# Reading a minibinder's interface with a YdhG-like protein

The target is a bacterial YdhG-like domain-containing protein.

Target sequence: MASSKAKTVDEYLAELPEERRAVMSAVRQLVNRHLPAGYVETMNWGMVCWEIPLSRYPNTYNKQPLSYVALAAQKQYYALYLTTCHENSAQDVVLRNAYADAGKRLDMGKSCLRFKSLDDLLPDVIGGVIASTPVDAYIAHYEASRARK

Starting minibinder: MKTRIQLLHEELVRRHAEAIARGASDAQFSRMILRGAQGLNKDELQELSDLFRAHEDDDDLVDVGILVLLMVDRPSVLDQ

The predicted pose of the binder on its target:
């Protein structure tokens, strides 16, 4: 799907057919229910983003707010971007183990949880991943990542 | 005539395919993406992302476009 020109999350969701809007709204609510203090929901990059404002942390590679979670309705799937779920992170391991225990197939790309319906998700474990990294810890992870060679 | 961002996109798609063929780690992909996108302004990042996202038959390339924008955190100690 081409990038949305919507300026607000509500406008973005309103662009979607009813079924897709319901799925996206449910996941938006899941994220907001578990999101640590200090992250801000905004419409950015043509998708829903939960970010650290530049007023709090301006020292990013692209001089844009540091993104923690993002959510998009792609053409053939929904994508929940869980930036802490990189290969073999604690959050990645927890998510993979929970999906295996539930007998569910995990479609996880590069920190991207792909799904086609709400039934593909494990809301409790996903909520835990979202809750796991307060703003200061996320900044520290980002700075450590930038320092590596 | 192709723009600078269109040329960069083509180069990054080619590098992405080569990295997959070599079995590159997530950390290697992250560094490739960040190095390729270094110095781009917001409009240029959006254009690059839109070009990646237009690959409707390749979910990995769509996600690369999103990752360019999100500045994904990839601690290398966990990769190797």
């Amino acid at each position: 799907m081409a990038s949305s020109k919507a300026k607000t999350v509500d406008e973005y969701l309103a662009e979607l057919p009813e079924e897709r809007r319901a799925v996206m709204s449910a996941v938006r609510q899941l994220v907001n229910r578990h999101l640590p203090a200090g992250y801000v929901e905004t419409m950015n990059w043509g998708m829903v983003c939960w970010e650290i404002p530049l007023s709090r942390y301006p020292n990013t590679y692209n001089k844009q707010p540091l993104s923690y979670v993002a959510l998009a309705a792609q053409k053939q799937y929904y994508a929940l971007y869980l930036t802490t779920c990189h290969e073999n992170s604690a959050q990645d391991v927890v998510l993979r183990n929970a999906y295996a225990d539930a007998g569910k197939r995990l479609d996880m790309g590069k920190s991207c949880l792909r799904f086609k319906s709400l039934d593909d998700l494990l809301p409790d474990v996903i909520g835990g991943v979202i809750a796991s990294t307060p703003v200061d810890a996320y900044i520290a992870h980002y700075e450590a990542s930038r320092a590596r060679k | 005539m192709k723009t600078r961002i269109q040329l960069l996109h083509e180069e990054l798609v080619r590098r992405h395919a080569e990295a997959i063929a070599r079995g590159a780690s997530d950390a290697q992909f992250s560094r490739m993406i960040l190095r390729g996108a270094q110095g781009l302004n917001k409009d240029e990042l959006q254009e690059l992302s839109d070009l990646f996202r237009a690959h409707e038959d390749d979910d990995d390339l769509v996600d690369v476009g999103i990752l360019v924008l999100l500045m994904v955190d990839r601690p290398s100690v966990l990769d190797q």

All structures and outcomes here are computed predictions, and none has been confirmed by experiment.

## Binder helix 3

What happens when the starting design takes K42Q+L78Q, in helices 3 and 5?

Result: The pair is computed to be neutral, so the start remains the running best. Binder Lys42 hydrogen-bonds to target Asn44 and lies against Trp45 and Gln64, whereas Gln42 keeps only Gln64. The binder shifts and gains backbone hydrogen bonds to target Tyr61 and Glu87, which may compensate. Position 78 makes no lasting contact either way.

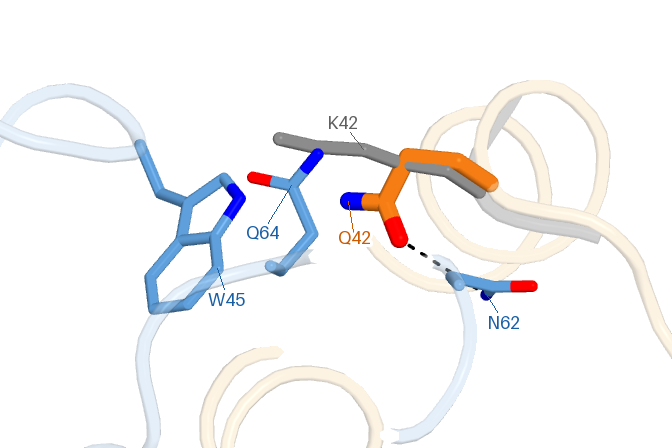
K42Q near target Trp45, Asn62 and Gln64, with the old binder laid onto the new pose, the old side chain gray, the new one orange and target residues blue. These views use one predicted model apiece and draw its polar contacts as dashes; only those that persist from model to model count as bonds in the text.

How do two lysines fare in those same helices, as R53K+L78K?

Result: The computed effect is negligible, and neither is kept. Binder Arg53 rests against target Ser3, and Lys53 hydrogen-bonds to it, so either long, positive side chain seems to serve. Binder residue 78 again finds no steady partner.

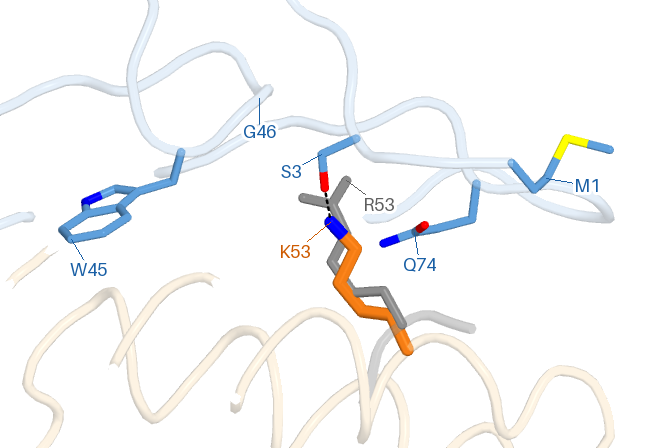
R53K beside target Met1, Ser3 and Trp45.

## Helix 4 and its surroundings

What about L45F+I66K, an aromatic ring in helix 3 and a charge in helix 4?

Result: This step is computed to be unfavorable and is dropped. Binder Leu45 touches target Trp45 and Asn62, while Phe45 meets Tyr61 instead. Binder Lys66 lies where Ile66 does, against target Met47 and Tyr81. Placing a charge on that largely nonpolar surface probably costs it favorable contact with water, although the two changes cannot be judged separately.

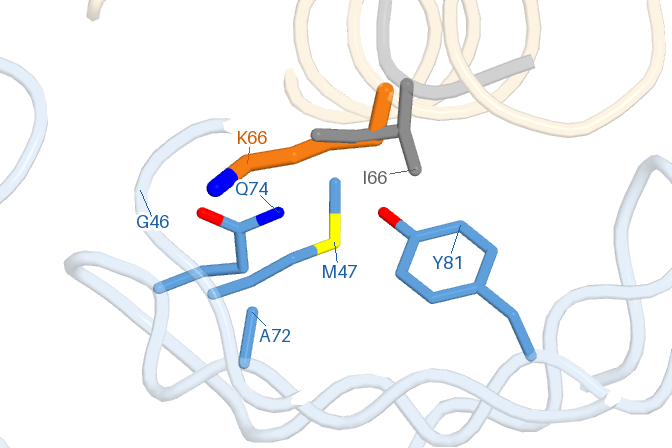
I66K among target Met47, Gln74 and Tyr81.

Suppose helix 4 loses an acid and gains a base, through D63N+L69K. What follows?

Result: The combination is computed to be unfavorable, and the start stays in place. Binder Asp63 forms a salt bridge with target Arg114 and a hydrogen bond with Tyr81, while binder Leu69 leans on target Trp45. The variant cannot be placed reliably, so its contacts are unknown. Losing the charge pair or bringing lysine to the tryptophan could each contribute.

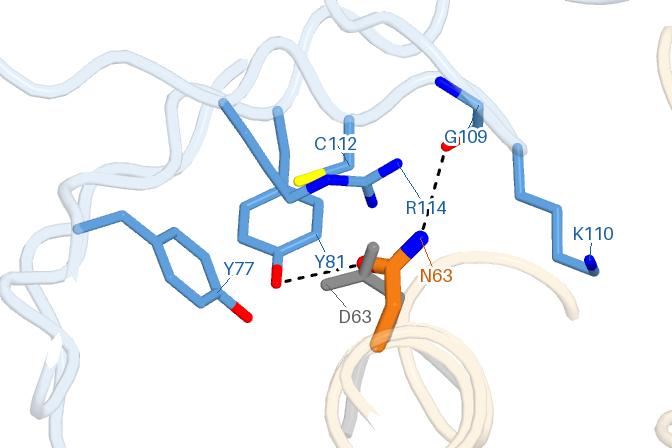
D63N with target Tyr81, Cys112 and Arg114.

Does S25T+S76Y, in the loop before helix 2 and in helix 5, make a difference?

Result: It is computed to make little difference and is left behind. Serine and threonine at binder position 25 both merely graze target Glu87. Binder Ser76 brushes target Arg148, and Tyr76 settles on no partner. A larger side chain does not necessarily add interface.

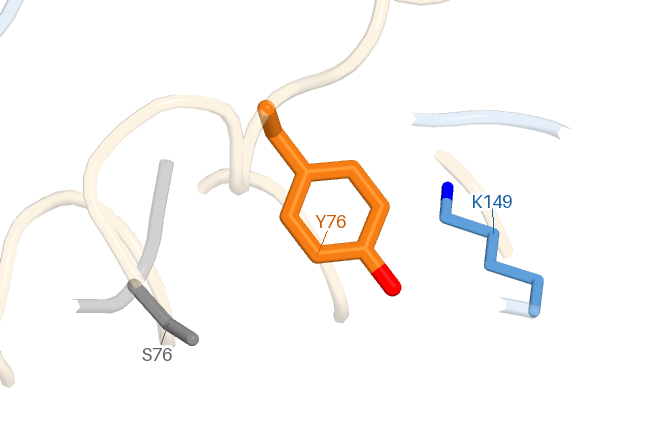
S76Y near target Lys149, with the old binder overlaid on the new pose.

What if L69I moves a helix 4 side chain's branch closer to the backbone?

Result: The change is computed to be neutral and is not adopted. Both isomers sit against target Trp45, which appears to accept either shape. As the pose shifts, binder Arg74 gains a hydrogen bond to target Tyr138, while contacts with target Asn62 and His86 are lost.

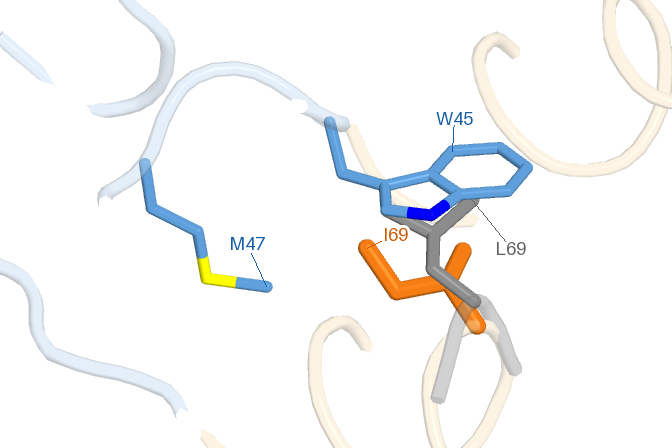
L69I beside target Trp45 and Met47.

And what does removing one carbon from helix 4 do, in I66V?

Result: I66V is computed to be favorable and gives the new running best. Binder Val66 keeps isoleucine's contacts with target Met47 and Tyr81, but the pose moves. The backbones of binder Ala27 and Gly39 gain hydrogen bonds to target Glu87 and Tyr61, respectively, while helix 3 gives up some contacts. The smaller nonpolar group may let helix 4 seat more comfortably. Those hydrogen bonds alone are an unlikely explanation, since they also appear with the neutral K42Q+L78Q.

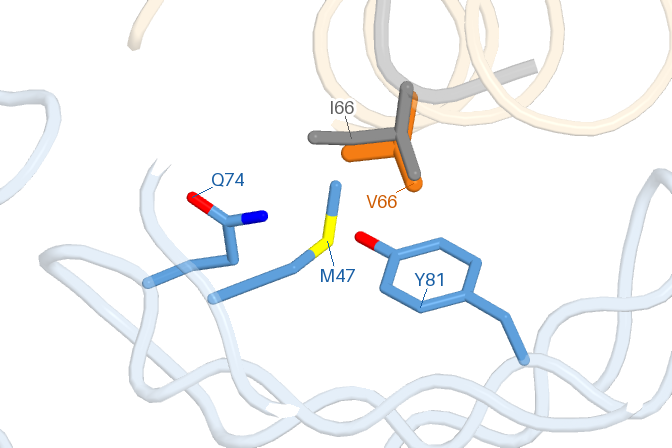
I66V with target Met47, Gln74 and Tyr81.

## Around the target's N-terminus and Trp45

How does D50M, replacing an acid in helix 3 with a nonpolar chain, compare?

Result: The computed outcome is about level, so binder Asp50 stays. Its hydrogen bond to target Ser3 disappears, and Met50 makes no steady contact in return. That bond to the target's N-terminal loop seems to count for little.

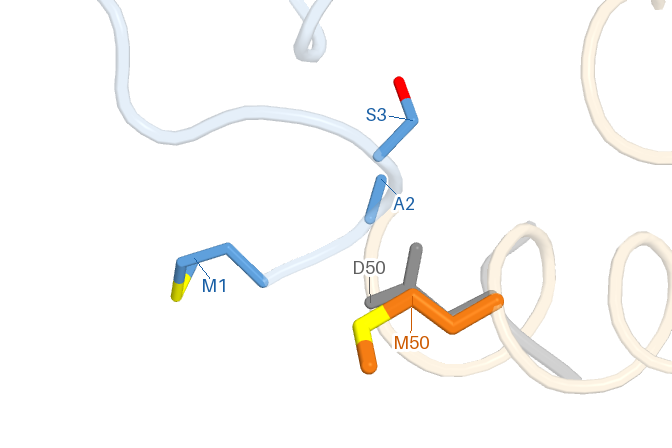
D50M near target Met1, Ala2 and Ser3.

What comes of D59P+L69V, at opposite ends of helix 4?

Result: Together they are computed to be favorable, and both join I66V in the running best. Binder Pro59 touches target Tyr77 and Arg114, as Asp59 does, and binder Val69 retains target Trp45. Helix 3 regains contacts with target Asn44, Trp45 and Ser3. Proline often suits a helix's first turn, where its missing backbone hydrogen-bond donor matters little, and a compact valine may leave room around the tryptophan. Either could account for the gain.

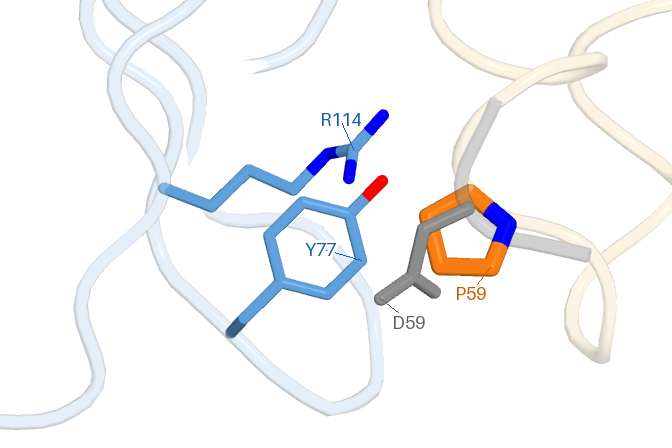
D59P beside target Tyr77 and Arg114.

Does the length of two acidic loop residues matter, as varied in E56D+D73E?

Result: The swap is computed to be neutral and is set aside. Binder Asp56 preserves Glu56's salt bridge to target Lys75 but loses target Met1. Binder Glu73 still touches target Tyr61 but lacks Asp73's hydrogen bond to target Tyr142. The lost contacts appear dispensable in this setting.

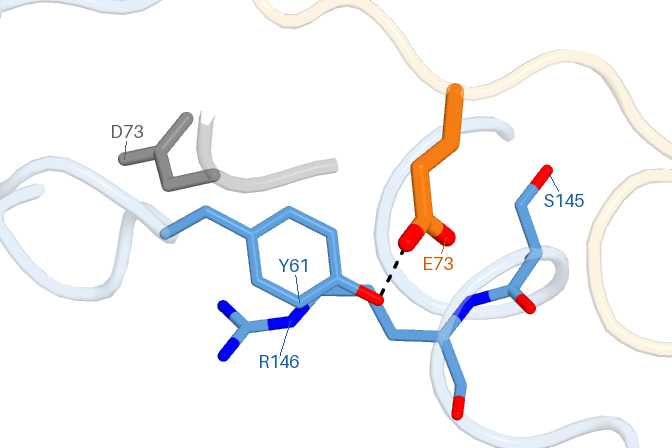
D73E near target Tyr61, Ser145 and Arg146, with the old binder superposed on the new pose.

What do tyrosines in helices 2 and 4 bring, with F29Y+V69Y?

Result: They are computed to be unfavorable, leaving the running best as it is. Either ring at binder position 29 lies on target Lys110. Binder Tyr69 keeps valine's contact with target Trp45, adds a hydrogen bond to its backbone and reaches Met47. These extra contacts do not explain the decline. Crowding at position 69 is plausible, but Tyr29 may share the blame.

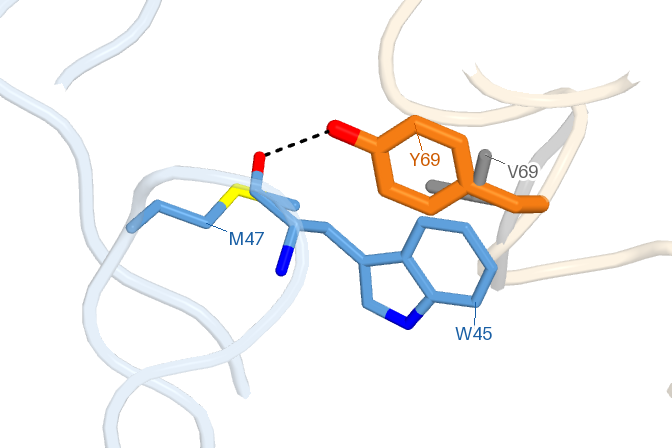
V69Y alongside target Trp45 and Met47.

How about a ring in helix 3, through Q46F?

Result: No appreciable change is computed, and binder Gln46 remains. Phe46 keeps the contact with target Trp45 but cannot form glutamine's hydrogen bond to target Ser3. Elsewhere, binder Asp26 and Asp60 gain salt bridges to target Lys110, so gains and losses may cancel.

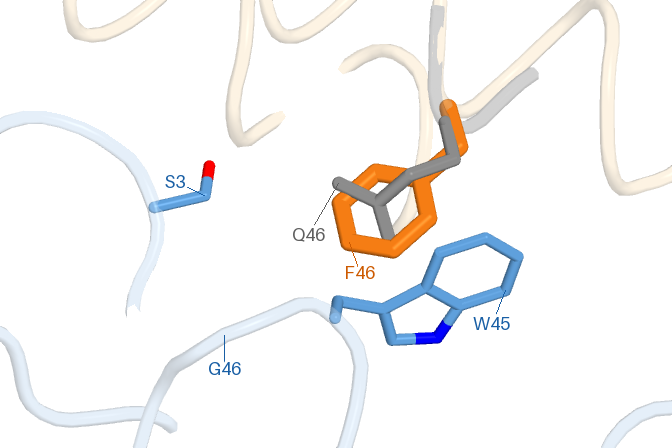
Q46F with target Ser3, Trp45 and Gly46.

## Around target Lys110 and the C-terminal helix

What happens with F29I+D63A, which shrinks one side chain each in helices 2 and 4?

Result: This pair is computed to be favorable and is carried into the running best. Binder Ile29 takes over phenylalanine's contact with target Lys110. Binder Ala63 still touches target Cys112 but gives up the aspartate's salt bridge to Arg114 and hydrogen bond to Tyr81. Meanwhile, binder Asp26 pairs with target Lys110, and the backbone of binder Ala27 bonds to target Glu87.

An acid at an interface must shed water, and its partners may not repay that cost. Alanine also favors a helix. Both are possible reasons, though the contribution of Ile29 is not separated.

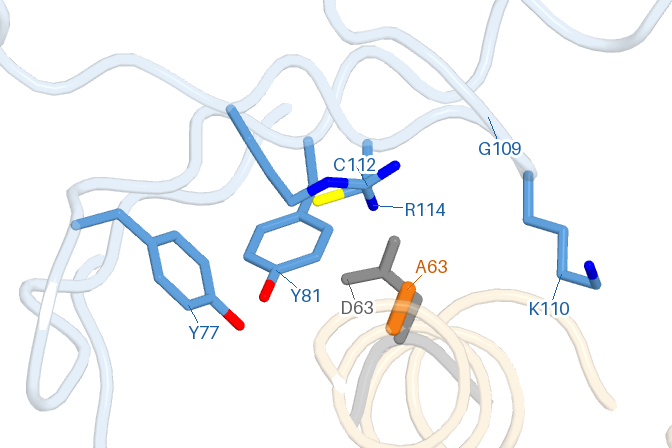
D63A among target Tyr81, Lys110, Cys112 and Arg114.

What is the effect of larger side chains in helices 4 and 5, with L67W+S76Q?

Result: The step is computed to be unfavorable, and neither change stays. Binder Leu67 only skims target Lys110, while Trp67 presses on Lys110 and Ser111. Binder Ser76, which by now hydrogen-bonds to the backbone of target Ser145, gives way to a glutamine lying against target Arg148 and Lys149. The lost bond or the bulky ring could be responsible.

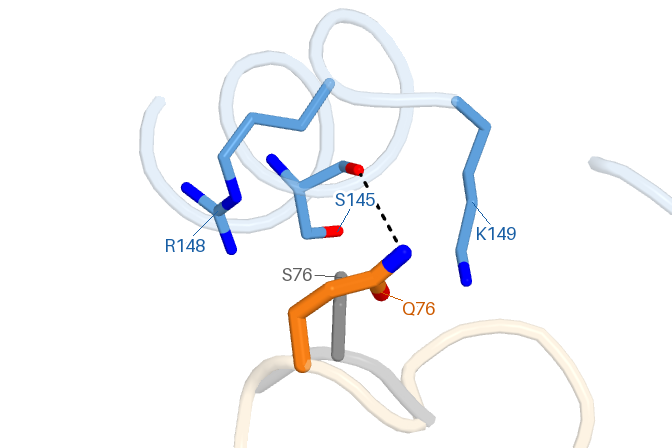
S76Q near target Ser145, Arg148 and Lys149.

Where does L67A+R74E lead, trimming helix 4 and reversing a charge in the following loop?

Result: It is computed to be strongly unfavorable and is discarded. Binder Arg74 hydrogen-bonds to target Tyr138 and the backbone of Ser67, and lies against Tyr138 and Tyr142. Glu74 does none of this, scarcely reaching target His86, and the pose shifts. Binder Ala67 loses only a glancing contact. Arginine's reach and hydrogen-bond donors therefore look like the larger loss, though neither change is tested alone.

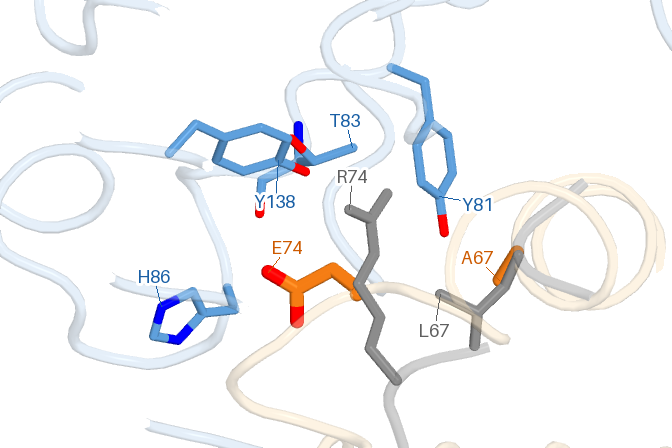
L67A+R74E near target Tyr81, Thr83, His86 and Tyr138, with the old binder laid over the new pose.

How does helix 4 respond to D60L+M71R, which removes one charge and adds another?

Result: The computed effect is strongly unfavorable, so the running best stands. Binder Leu60 touches target Gly109 and Lys110 but cannot replace Asp60's salt bridge to that lysine. Binder Met71 rests on target Thr83, whereas Arg71 just brushes Tyr61. Helix 2 also loses contacts with target Lys110 and Glu87. Losing the charge pair, the nonpolar contact or both may unsettle this side of the interface.

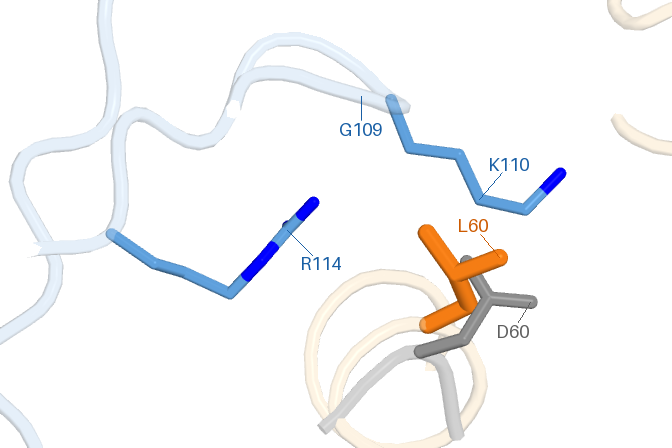
D60L beside target Gly109, Lys110 and Arg114.

Does an added methyl group in helix 2, S30T, register?

Result: The change is computed to be neutral and is not retained. Both side chains make only fleeting contact with target Lys110, which suggests that the methyl has little to act on.

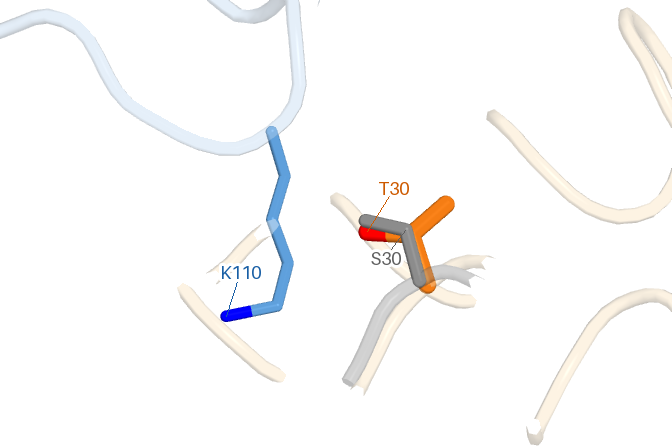
S30T next to target Lys110.

## The interface as a whole

The overall best design carries F29I+D59P+D63A+I66V+L69V, a set computed to be strongly favorable relative to the start.

Its sequence: MKTRIQLLHEELVRRHAEAIARGASDAQISRMILRGAQGLNKDELQELSDLFRAHEDDPDLVAVGVLVVLMVDRPSVLDQ

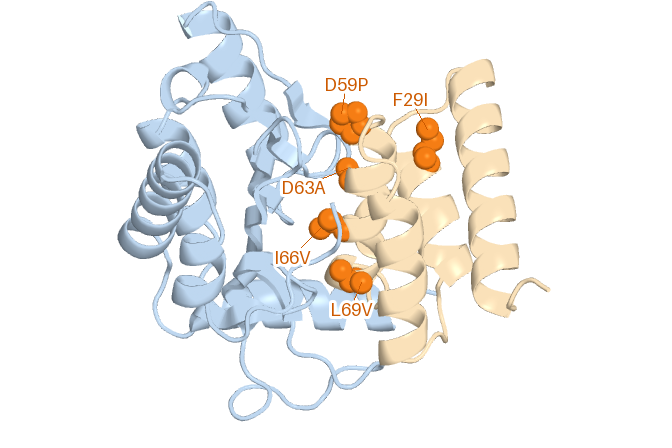
The whole final complex, with the target pale blue, the binder pale orange and side chains that differ from the start as orange spheres.

What does this target want from a binder? Along helix 4, the predictions favor compact nonpolar side chains: binder Val66 on target Met47 and Tyr81, Val69 on target Trp45, and Ala63 on target Cys112, with Pro59 opening the helix. Only Val66 shows its benefit alone, while the others, like Ile29, arrive in pairs. Binder Leu70, never varied, extends this patch across target Met47, Ser67, Ala70 and Tyr81.

Around that core, the predictions favor keeping binder Arg74 against target Tyr138 and Tyr142, Met71 against target Thr83, and a small, polar Ser76 by target Ser145. Target Lys110 is met by the binder's acidic Asp26 and Asp60 and its nonpolar Ile29. Binder positions 25, 30, 42, 46, 50, 53 and 78 tolerate the changes tried.

The choices to avoid, each seen only within a pair, are lysine at binder position 66 or 69, large rings at 67 or 69 and, above all, reversing the charge of Arg74 or replacing Asp60 and Met71 together. On this surface, the predictions favor a close fit and well-placed charges over added bulk.